Scientist: The target is a TRAP dicarboxylate transporter DctP subunit from Pseudomonadota, possibly just one domain of it: MRDDSRRRFVQKALVAGAAGAMAAPVLAQSAASVKTAKPIVFKFQSTWPTKDIFNEFAQDFAKKVNDMSGGELRIDVYPTNSIVKAFGIQNAVHKGQLDGGHGVPTYWHDRHAAFSLFGSGPSFGMSSNQILAWFQYGGGQQLYDELVQKEMNLNIQGFMYGPLTPQPLGWFKNRIESIKDLDKMRFRAVGLAAEVFKELGLITTALQPADIVPWLDKGLIDAAEFNNPSSDRALGFPSVSSVCMIRSFHQSSEVFEVIFNKQRFDSLPFAMRSIIRYALQASSADLSWKASDRFSTDYEEMRRKQGVRYYVTPDDILKAQLTAWRKIIARESANSRIFKRIIDSQMRFAKRVVGFENDLTPSSKMAFDFWFSTV

The starting design is a 64-residue minibinder: RVPFSPDGFSVDDLYDDGWVPFSRPHRGRRVSLRFPLAELTPETLDRGLSDEFLDRQERRARRR

Folding the sequences together gives this model.
């Protein structure tokens, strides 16, 4: 606008409130054309203690849905145990007491063993990201819906996302030097992973995350697993156990589950259901990058500053875990047709996808030792 | 005193108010016991999860 319009612009702004160009509100209002006065609000509960990075991941997902919808769909994530106990979230979502929940499928193992297959193992050599690839493109979503909605008759729409790193064997008071050292230990584990430990002679209990460290401290369990260095550090594992055994097949993969009450989810406009699906994909990517940075940082801090001693799990334990998995899979497949169908689907997908990756990928350790080792 | 199940407990029994299950292998089978939280100690767990106690509970369960 010319010199005349500069003066007129000021006058128009003062008189008409105008010119919008005087007011950032005009530009800030560009998204307001898609907002409603009354957002749709979903009441979620997190499985994870507030200080656990897993709760941060739940909040990150909720934030992406809120941002992508322009505030028209809001997910409010409530703290663990604030409405129901962590293991009660699935039932609360089914009944509509919650609109959704953030957790992992293996927590529903006692309702049906097949829930553990949606992220926690045996994985057949798949990474967590490859399990998500199976879920999206290998028929996993349809099998999940069949399990949840038909077999279990639950009023739930669920999705897997958020690929996590391989899990350590667990936290112990002393180094584990052979499978004999594990016999009759009282051990926190969940799902099919707990069945693996029982095949090895351990005694298991399925504790919610908030209870693990207090129970270790009281001597009610001898040892425990959870997931990753950042969670383990935040929950206080180093204060109650000095040894972490790394590498294990009991849970070499894990992914998150986001569940919705099915009526509430189906009532959403298609555009909002699409936002949820794409927010899960965006969250998976962002989570995997954040996890790489945060887990490695906390691992180093625990080792250097908190006196945690890390040892590689002995091979006799690793081999025994694989043998246990074979036995468990055979038993559970004989007892459940849908369990067998999920296993067969995962094995077909894994044989192709892991086989391709094994053929393609040179050793990361060879490259690392070249650059960082004086060996 | 401590509920016993040679076949485990149902999903509805998990995290019952005041009760926590432990599960272990015993004589080639999975067995489970529930312990009251109010009475839970390392000593009650050691006793209630012992081979001797479980053998006795399995004998009782078969006779009933």
């Amino acid at each position: 606008m010319r010199d005349d319009s500069r003066r007129r612009f000021v006058q128009k702004a003062l008189v008409a409130g105008a010119a919008g160009a005087m007011a950032a509100p005009v530009l800030a209002q560009s998204a307001a054309s898609v907002k409603t006065a009354k957002p749709i609000v979903f009441k979620f509960q997190s499985t994870w203690p507030t200080k656990d990075i897993f709760n941060e991941f739940a909040q990150d997902f909720a934030k992406k849905v809120n941002d992508m919808s322009g505030g028209e769909l809001r997910i409010d994530v409530y703290p663990t145990n604030s409405i129901v106990k962590a293991f009660g979230i699935q039932n609360a979502v089914h009944k509509g007491q919650l609109d959704g929940g953030h957790g992992v499928p293996t927590y529903w193992h006692d309702r049906h063993a097949a829930f553990s297959l949606f992220g926690s193992g045996p994985s057949f050599g798949m990474s967590s990201n490859q399990i998500l690839a199976w879920f999206q493109y290998g028929g996993g979503q349809q099998l999940y819906d069949e399990l949840v909605q038909k077999e279990m008759n639950l009023n739930i729409q669920g999705f897997m996302y958020g690929p996590l790193t391989p899990q350590p064997l667990g936290w112990f008071k002393n180094r584990i030097e052979s499978i004999k050292d594990l016999d009759k230990m009282r051990f926190r584990a969940v799902g099919l992973a707990a069945e693996v430990f029982k095949e090895l002679g351990l005694i298991t209990t399925a504790l919610q995350p908030a209870d693990i460290v207090p129970w270790l401290d009281k001597g009610l369990i001898d040892a425990a697993e959870f997931n990753n260095p950042s969670s383990d550090r935040a929950l206080g594992f180093p204060s109650v156990s000095s040894v972490c055994m790394i590498r294990s097949f009991h849970q070499s993969s894990e992914v998150f589950e986001v569940i919705f009450n099915k009526q509430r989810f189906d009532s959403l406009p298609f555009a909002m259901r699409s936002i949820i699906r794409y927010a899960l994909q965006a969250s998976s990517a962002d989570l995997s990058w954040k996890a790489s940075d945060r887990f490695s940082t906390d691992y180093e801090e625990m080792r250097r500053k908190q006196g945690v001693r890390y040892y590689v799990t002995p091979d006799d334990i690793l081999k025994a875990q694989l043998t246990a998995w074979r036995k468990i899979i055979a038993r559970e497949s004989a007892n459940s047709r849908i369990f067998k169908r999920i296993i067969d689907s995962q094995m077909r997908f894994a044989k192709r996808v892991v086989g391709f990756e094994n053929d393609l990928t040179p050793s990361s350790k060879m490259a690392f030792d070249f650059w960082f080792s004086t060996v | 005193r401590v509920p016993f199940s040679p076949d485990g407990f149902s999903v509805d029994d998990l995290y019952d108010d005041g009760w926590v299950p432990f599960s272990r292998p015993h004589r080639g089978r999975r067995v489970s016991l529930r312990f009251p939280l109010a009475e839970l100690t390392p000593e009650t767990l050691d006793r209630g999860l012992s081979d001797e106690f479980l053998d006795r509970q399995e004998r009782r369960a078969r006779r009933r």

Where do they meet?

Colleague: The structures and outcomes here are all computed by a model, not measured. Residues numbered above 64 belong to the target. The binder's second strand lies along target I203, T204 and T205, making backbone hydrogen bonds, and its F22 sits among R186, I203, T205 and W215. Binder leucines cover W215 and L220, while a loop reaches F87, D110 and R111. Salt bridges join binder R30, D46 and D51 to target E195, R186 and K184, respectively.

Scientist: The first trial makes V11P and P21V. What happens?

Colleague: The design ranks better and becomes the baseline. In the loop, V11 lay against target D110 and R111, whereas P11 meets F87 and D110. Strand position 21 keeps its backbone hydrogen bond to T205, though binder Y15 loses one to Q208. Proline may steady the loop, and valine generally suits a strand, but their effects can't be separated.

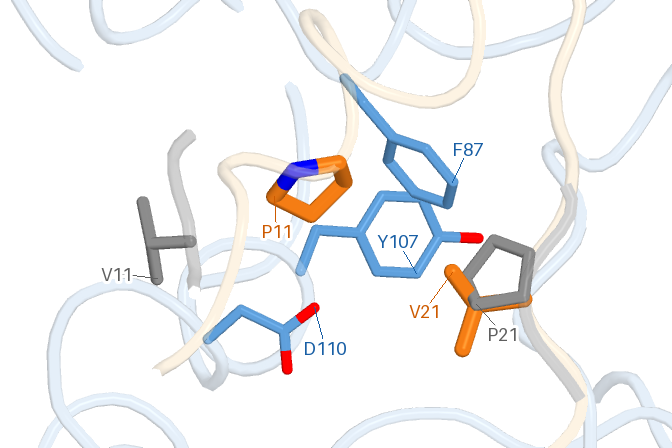
V11P and P21V near target F87, Y107 and D110, with the old binder laid onto the new pose, old side chains gray, new ones orange and target residues blue. In every panel, a dashed line is a polar contact in that particular model; the text goes by what most predictions agree on, which may be fewer bonds.

Scientist: What does P3E do on top of that?

Colleague: Predicted affinity is higher, so it joins the baseline. Neither residue at this first-strand position has a lasting contact with the target. Elsewhere, binder L14 gains D110 as P11 leaves it, D12 loses a salt bridge to R111, and Y15 slips off Q208. Those shifts don't explain the gain.

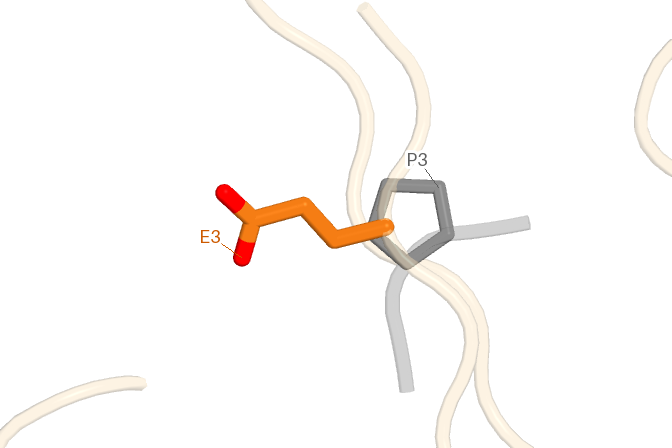
P3E, with no target residue near enough to draw.

Scientist: And R24L with P25V, in the second strand?

Colleague: The modelled interface improves, and both edits carry forward. R24 touched target I203 but put a positive charge near K184; leucine keeps the nonpolar contact without that repulsion. V25 stays against K198 and gives up proline's contact with G201, while binder S23 loses its hydrogen bond to K198. Charge relief or a more regular strand could be responsible.

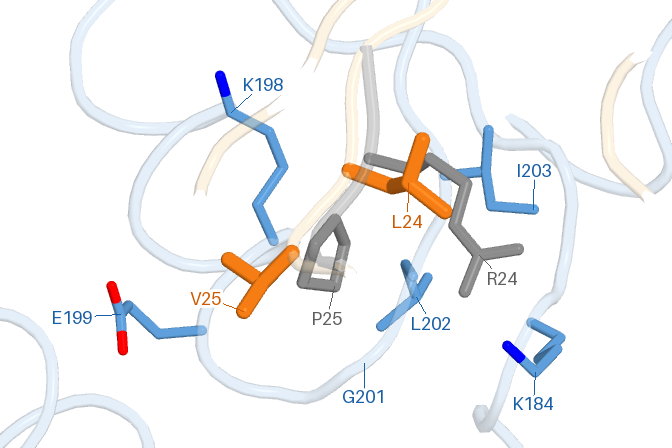
R24L and P25V beside target K184, K198, E199, G201, L202 and I203.

Scientist: How about G48A, in the first helix?

Colleague: It ranks about the same, so the baseline stands. Alanine usually suits a helix better than glycine, but neither engages the target here.

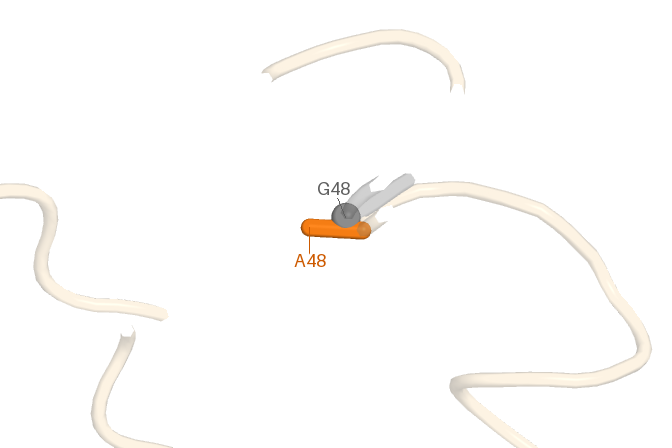
G48A, with no target residue within drawing range.

Scientist: Take V20F together with R30E.

Colleague: The design is far less likely to bind, by the model. Strand position 20 still touches target W215, but binder L37 loses that contact, and P11 loses R111. In the third strand, R30 paired with E195 despite lying against positive R331. E30 finds a salt bridge to K198 but puts like charge beside E195. Either that repulsion or phenylalanine crowding L37 could account for the drop.

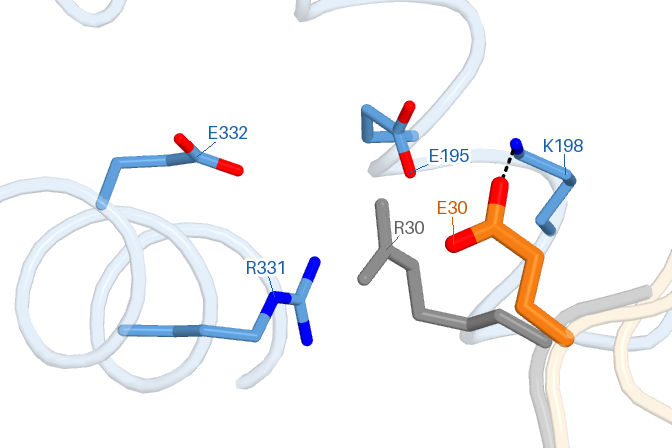
R30E among target E195, K198, R331 and E332.

Scientist: What comes of T44V?

Colleague: Predicted affinity is essentially unchanged, and the edit isn't kept. It replaces a hydroxyl with a methyl in the first helix, where neither side chain holds on to the target.

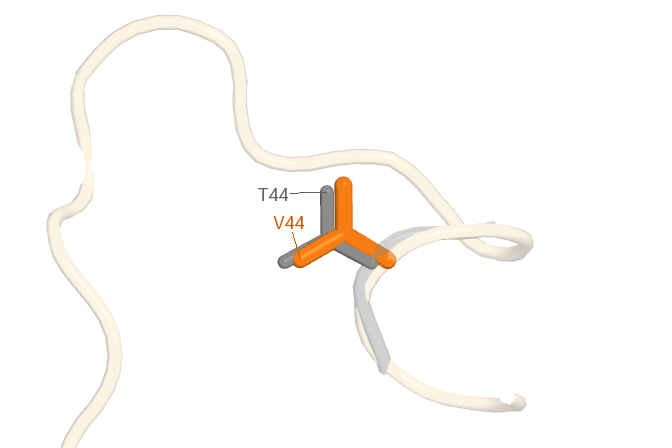
T44V, with no target residue close enough to show.

Scientist: Suppose P11F is combined with G48A.

Colleague: The ranking holds about level, leaving the baseline in place. There, P11 rests against target D110 and R111. Phenylalanine keeps both and also reaches W108, while A48 again stays clear. The extra aromatic contact brings no evident benefit.

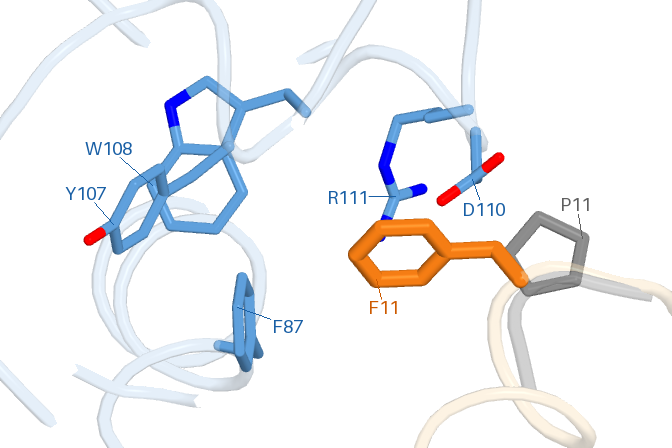
P11F with target F87, Y107, W108, D110 and R111.

Scientist: Does D17E make a difference?

Colleague: By the model, the design is about as likely to bind, so D17 stays. This loop aspartate had no persistent partner, and the longer glutamate only grazes target K85. The charges are complementary, but the encounter is probably too glancing to matter.

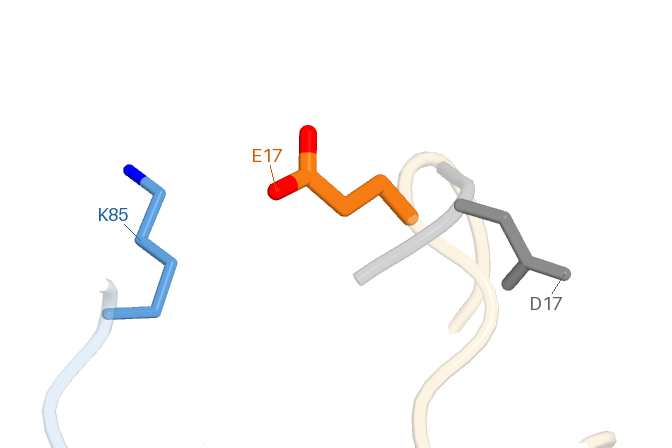
D17E near target K85.

Scientist: What about L45P and D51L?

Colleague: The modelled interface deteriorates sharply. L45 lay against target R186 and L220; proline retains only R186 and may distort the first helix. In the second helix, L51 can't replace aspartate's salt bridge to K184. Binder D46 and L49 also lose R186. A new salt bridge from R30 to E332 and a backbone hydrogen bond from P42 to R186 don't compensate. The blame can't be divided between the edits.

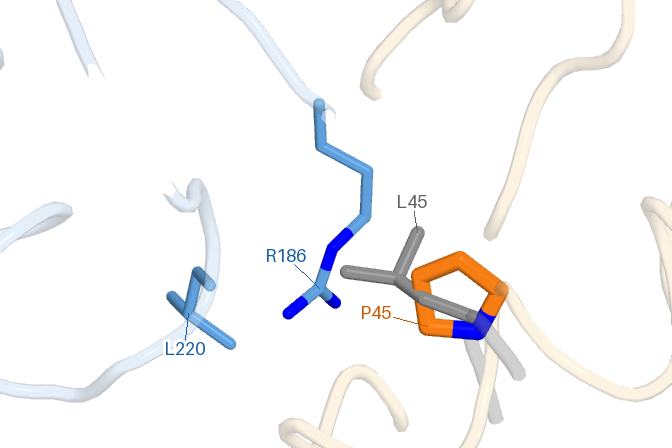
L45P beside target R186 and L220.

Scientist: How do V25Y and L40W fare?

Colleague: They rank worse than the baseline. Y25 keeps valine's contact with target K198, reaches E199, and hydrogen-bonds to E195 and R331. Binder D17 gains a salt bridge to K85, and S23 a hydrogen bond to K198. However, loop residue L40 touched both W215 and L220, and tryptophan keeps only L220. F22 loses W215 too, while R30 leaves R331 and approaches positive K198. Poorer packing around W215 may outweigh the new polar bonds, though neither edit is isolated.

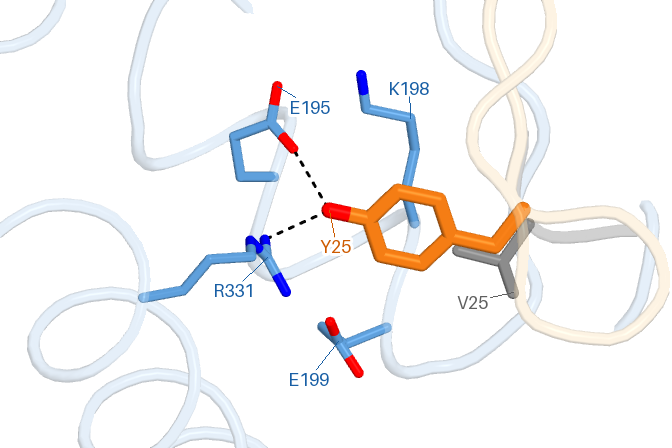
V25Y among target E195, K198, E199 and R331.

Scientist: And Y15N, in the loop?

Colleague: There is no real change in predicted affinity, and the baseline keeps tyrosine. Its ring rested against target F87, whereas asparagine merely brushes F87 and R111. That aromatic pairing therefore seems dispensable.

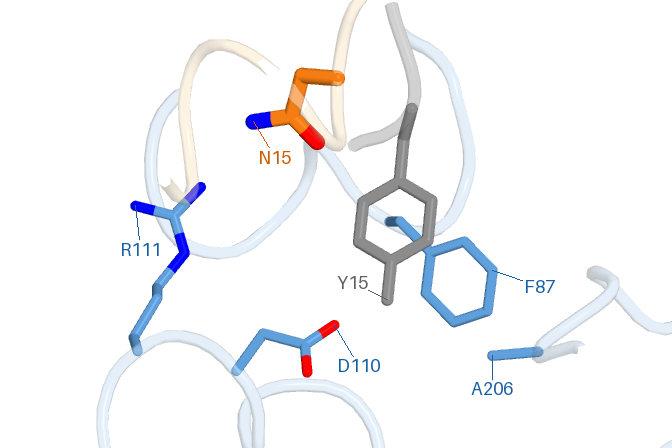
Y15N near target F87, D110, R111 and A206.

Scientist: What happens with D16N and L49G?

Colleague: The model makes this design less likely to bind. Loop position 16 stays off the target either way. L49 covered target R186 and I203, while glycine only skims K184. Lost nonpolar packing and a looser helix are plausible causes, although D16N also removes a charge and could contribute.

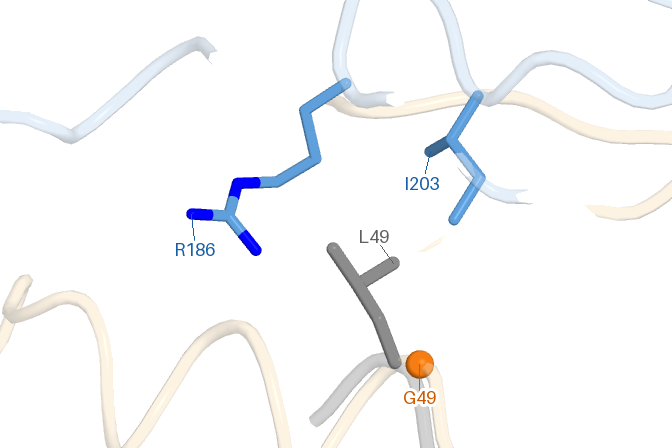
L49G beside target R186 and I203.

Scientist: Consider F22S with L40W.

Colleague: It ranks far worse. The model can't place the binder with confidence, so there are no new contacts to trust. In the baseline, F22 nestles among target R186, I203, T205, W215 and I221, and L40 bridges W215 and L220. A small, polar serine would probably leave that pocket empty. L40W was also in an earlier pair that ranked worse, so it may share the blame.

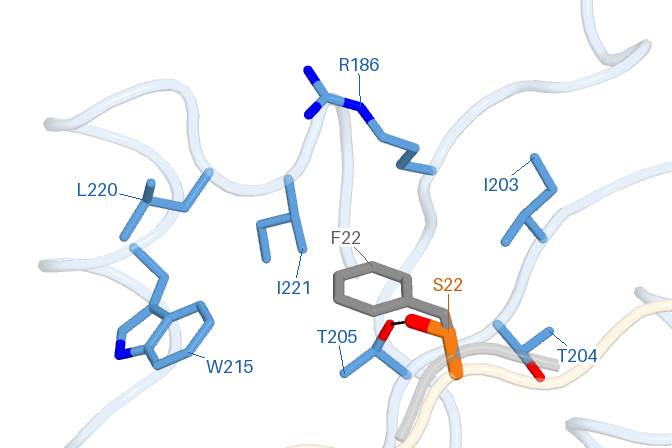
F22S with target R186, I203, T204, T205, W215, L220 and I221.

Scientist: Where do R30K and D46P leave the design?

Colleague: Its predicted affinity is lower. Lysine preserves the salt bridge to target E195 and remains near positive R331, but no longer lies against it. Proline removes the D46 salt bridge to R186, and binder F22 loses R186 as well. I suspect the missing acid and a strained helix, though R30K may also play a part.

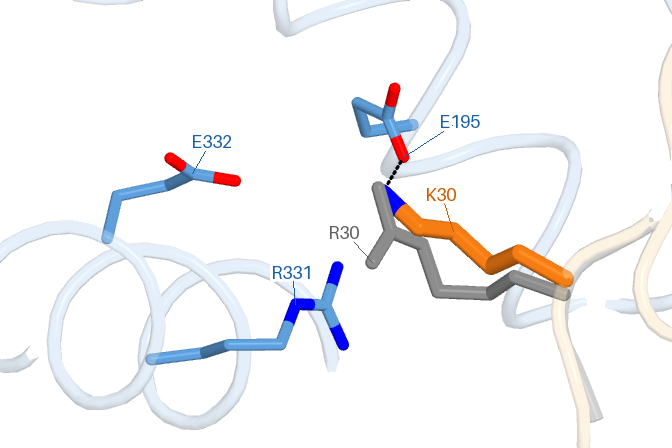
R30K near target E195, R331 and E332.

Scientist: What does L45Y do by itself?

Colleague: Predicted affinity falls steeply. Tyrosine keeps leucine's contacts with target R186 and L220, and even hydrogen-bonds to the L220 backbone. Yet binder F22 loses R186 and W215, and the salt bridge from D46 to R186 breaks. The larger ring seems to displace its neighbors. Taken with the proline variant, this suggests that the position needs leucine's size and shape.

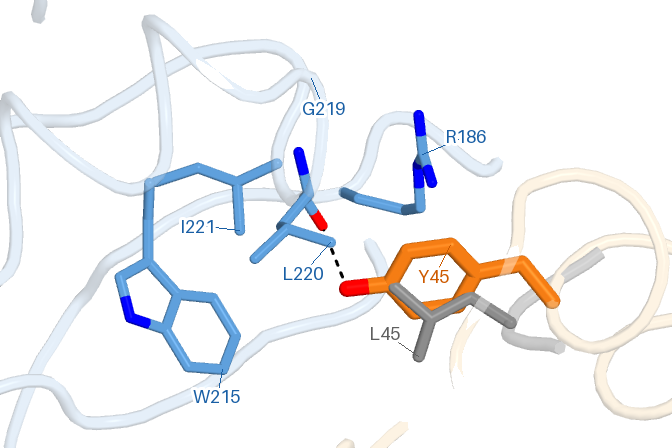
L45Y among target R186, W215, G219, L220 and I221.

Scientist: How about F22L with L37Y?

Colleague: The modelled interface deteriorates. L22 still meets target R186 and I203 but loses T205, W215 and I221. In the loop, Y37 touches W215 as leucine did. Like serine, leucine may underfill the phenylalanine pocket, though the tyrosine could be costly too.

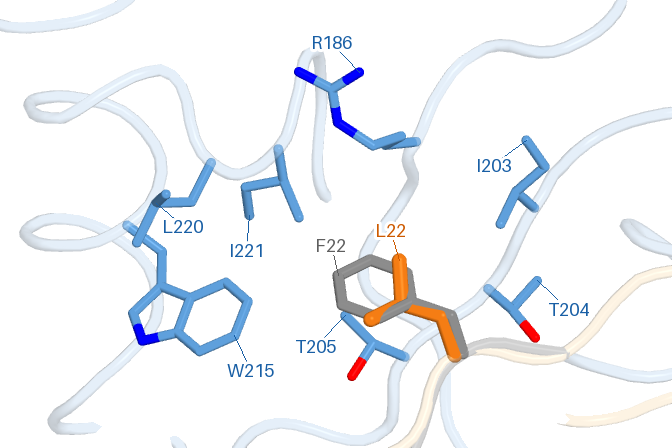
F22L with target R186, I203, T204, T205, W215, L220 and I221.

Scientist: And L37F alone?

Colleague: That ranks worse. Both side chains lie against target W215, so the contacts don't explain the decline. An aromatic ring may fit less well here, which would also be consistent with the L37Y pair.

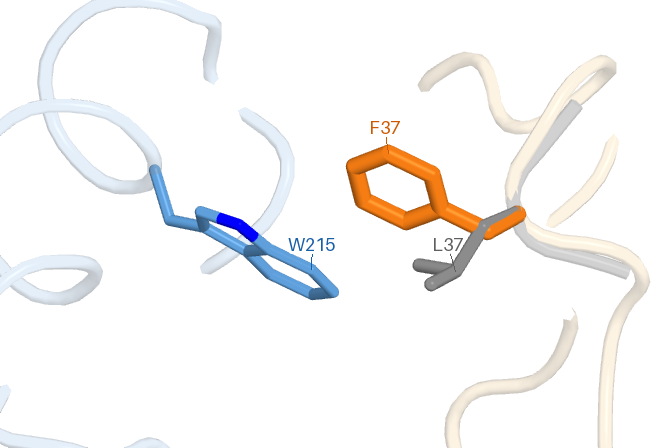
L37F beside target W215.

Scientist: Which design comes out best overall?

Colleague: The one carrying P3E, V11P, P21V, R24L and P25V. It ranks far better than the start, and the model is confident in its interface. Its sequence is: RVEFSPDGFSPDDLYDDGWVVFSLVHRGRRVSLRFPLAELTPETLDRGLSDEFLDRQERRARRR

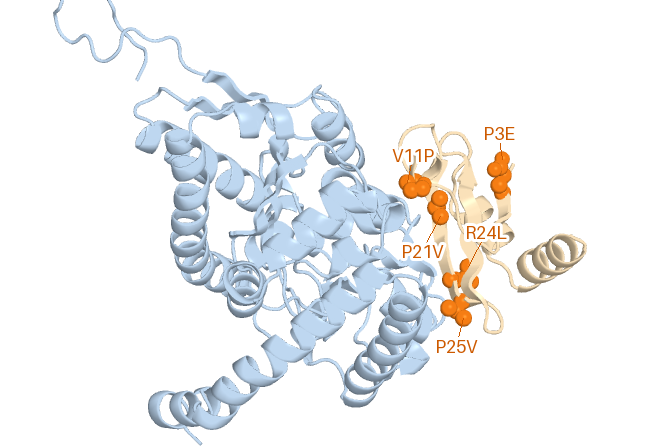
The whole final complex, with the target pale blue, the binder pale orange and the side chains that differ from the start as orange spheres.

Scientist: So what does this target want from a binder?

Colleague: The predictions favor a strand that makes backbone hydrogen bonds with target T204 and T205, with phenylalanine at binder position 22 filling the pocket between R186, I203 and W215. They favor uncharged, strand-friendly residues around it, such as V21, L24 and V25. Leucines suit positions 37 and 40 against W215, 45 against R186 and L220, and 49 against R186 and I203. The best design also keeps R30 opposite E195, and aspartates at 46 and 51 opposite R186 and K184, although those charges were only altered in paired edits.

Positions 11 and 15 tolerate some variety, and E3 is favored for reasons the contacts don't reveal. The predictions argue against aromatic rings at 37 and 45 and, less directly, against shrinking F22 or L49, enlarging L40, placing prolines at 45 or 46, or putting like charges beside K184 and E195. An added contact appears to be a poor trade when it disturbs the packing around target R186 and W215.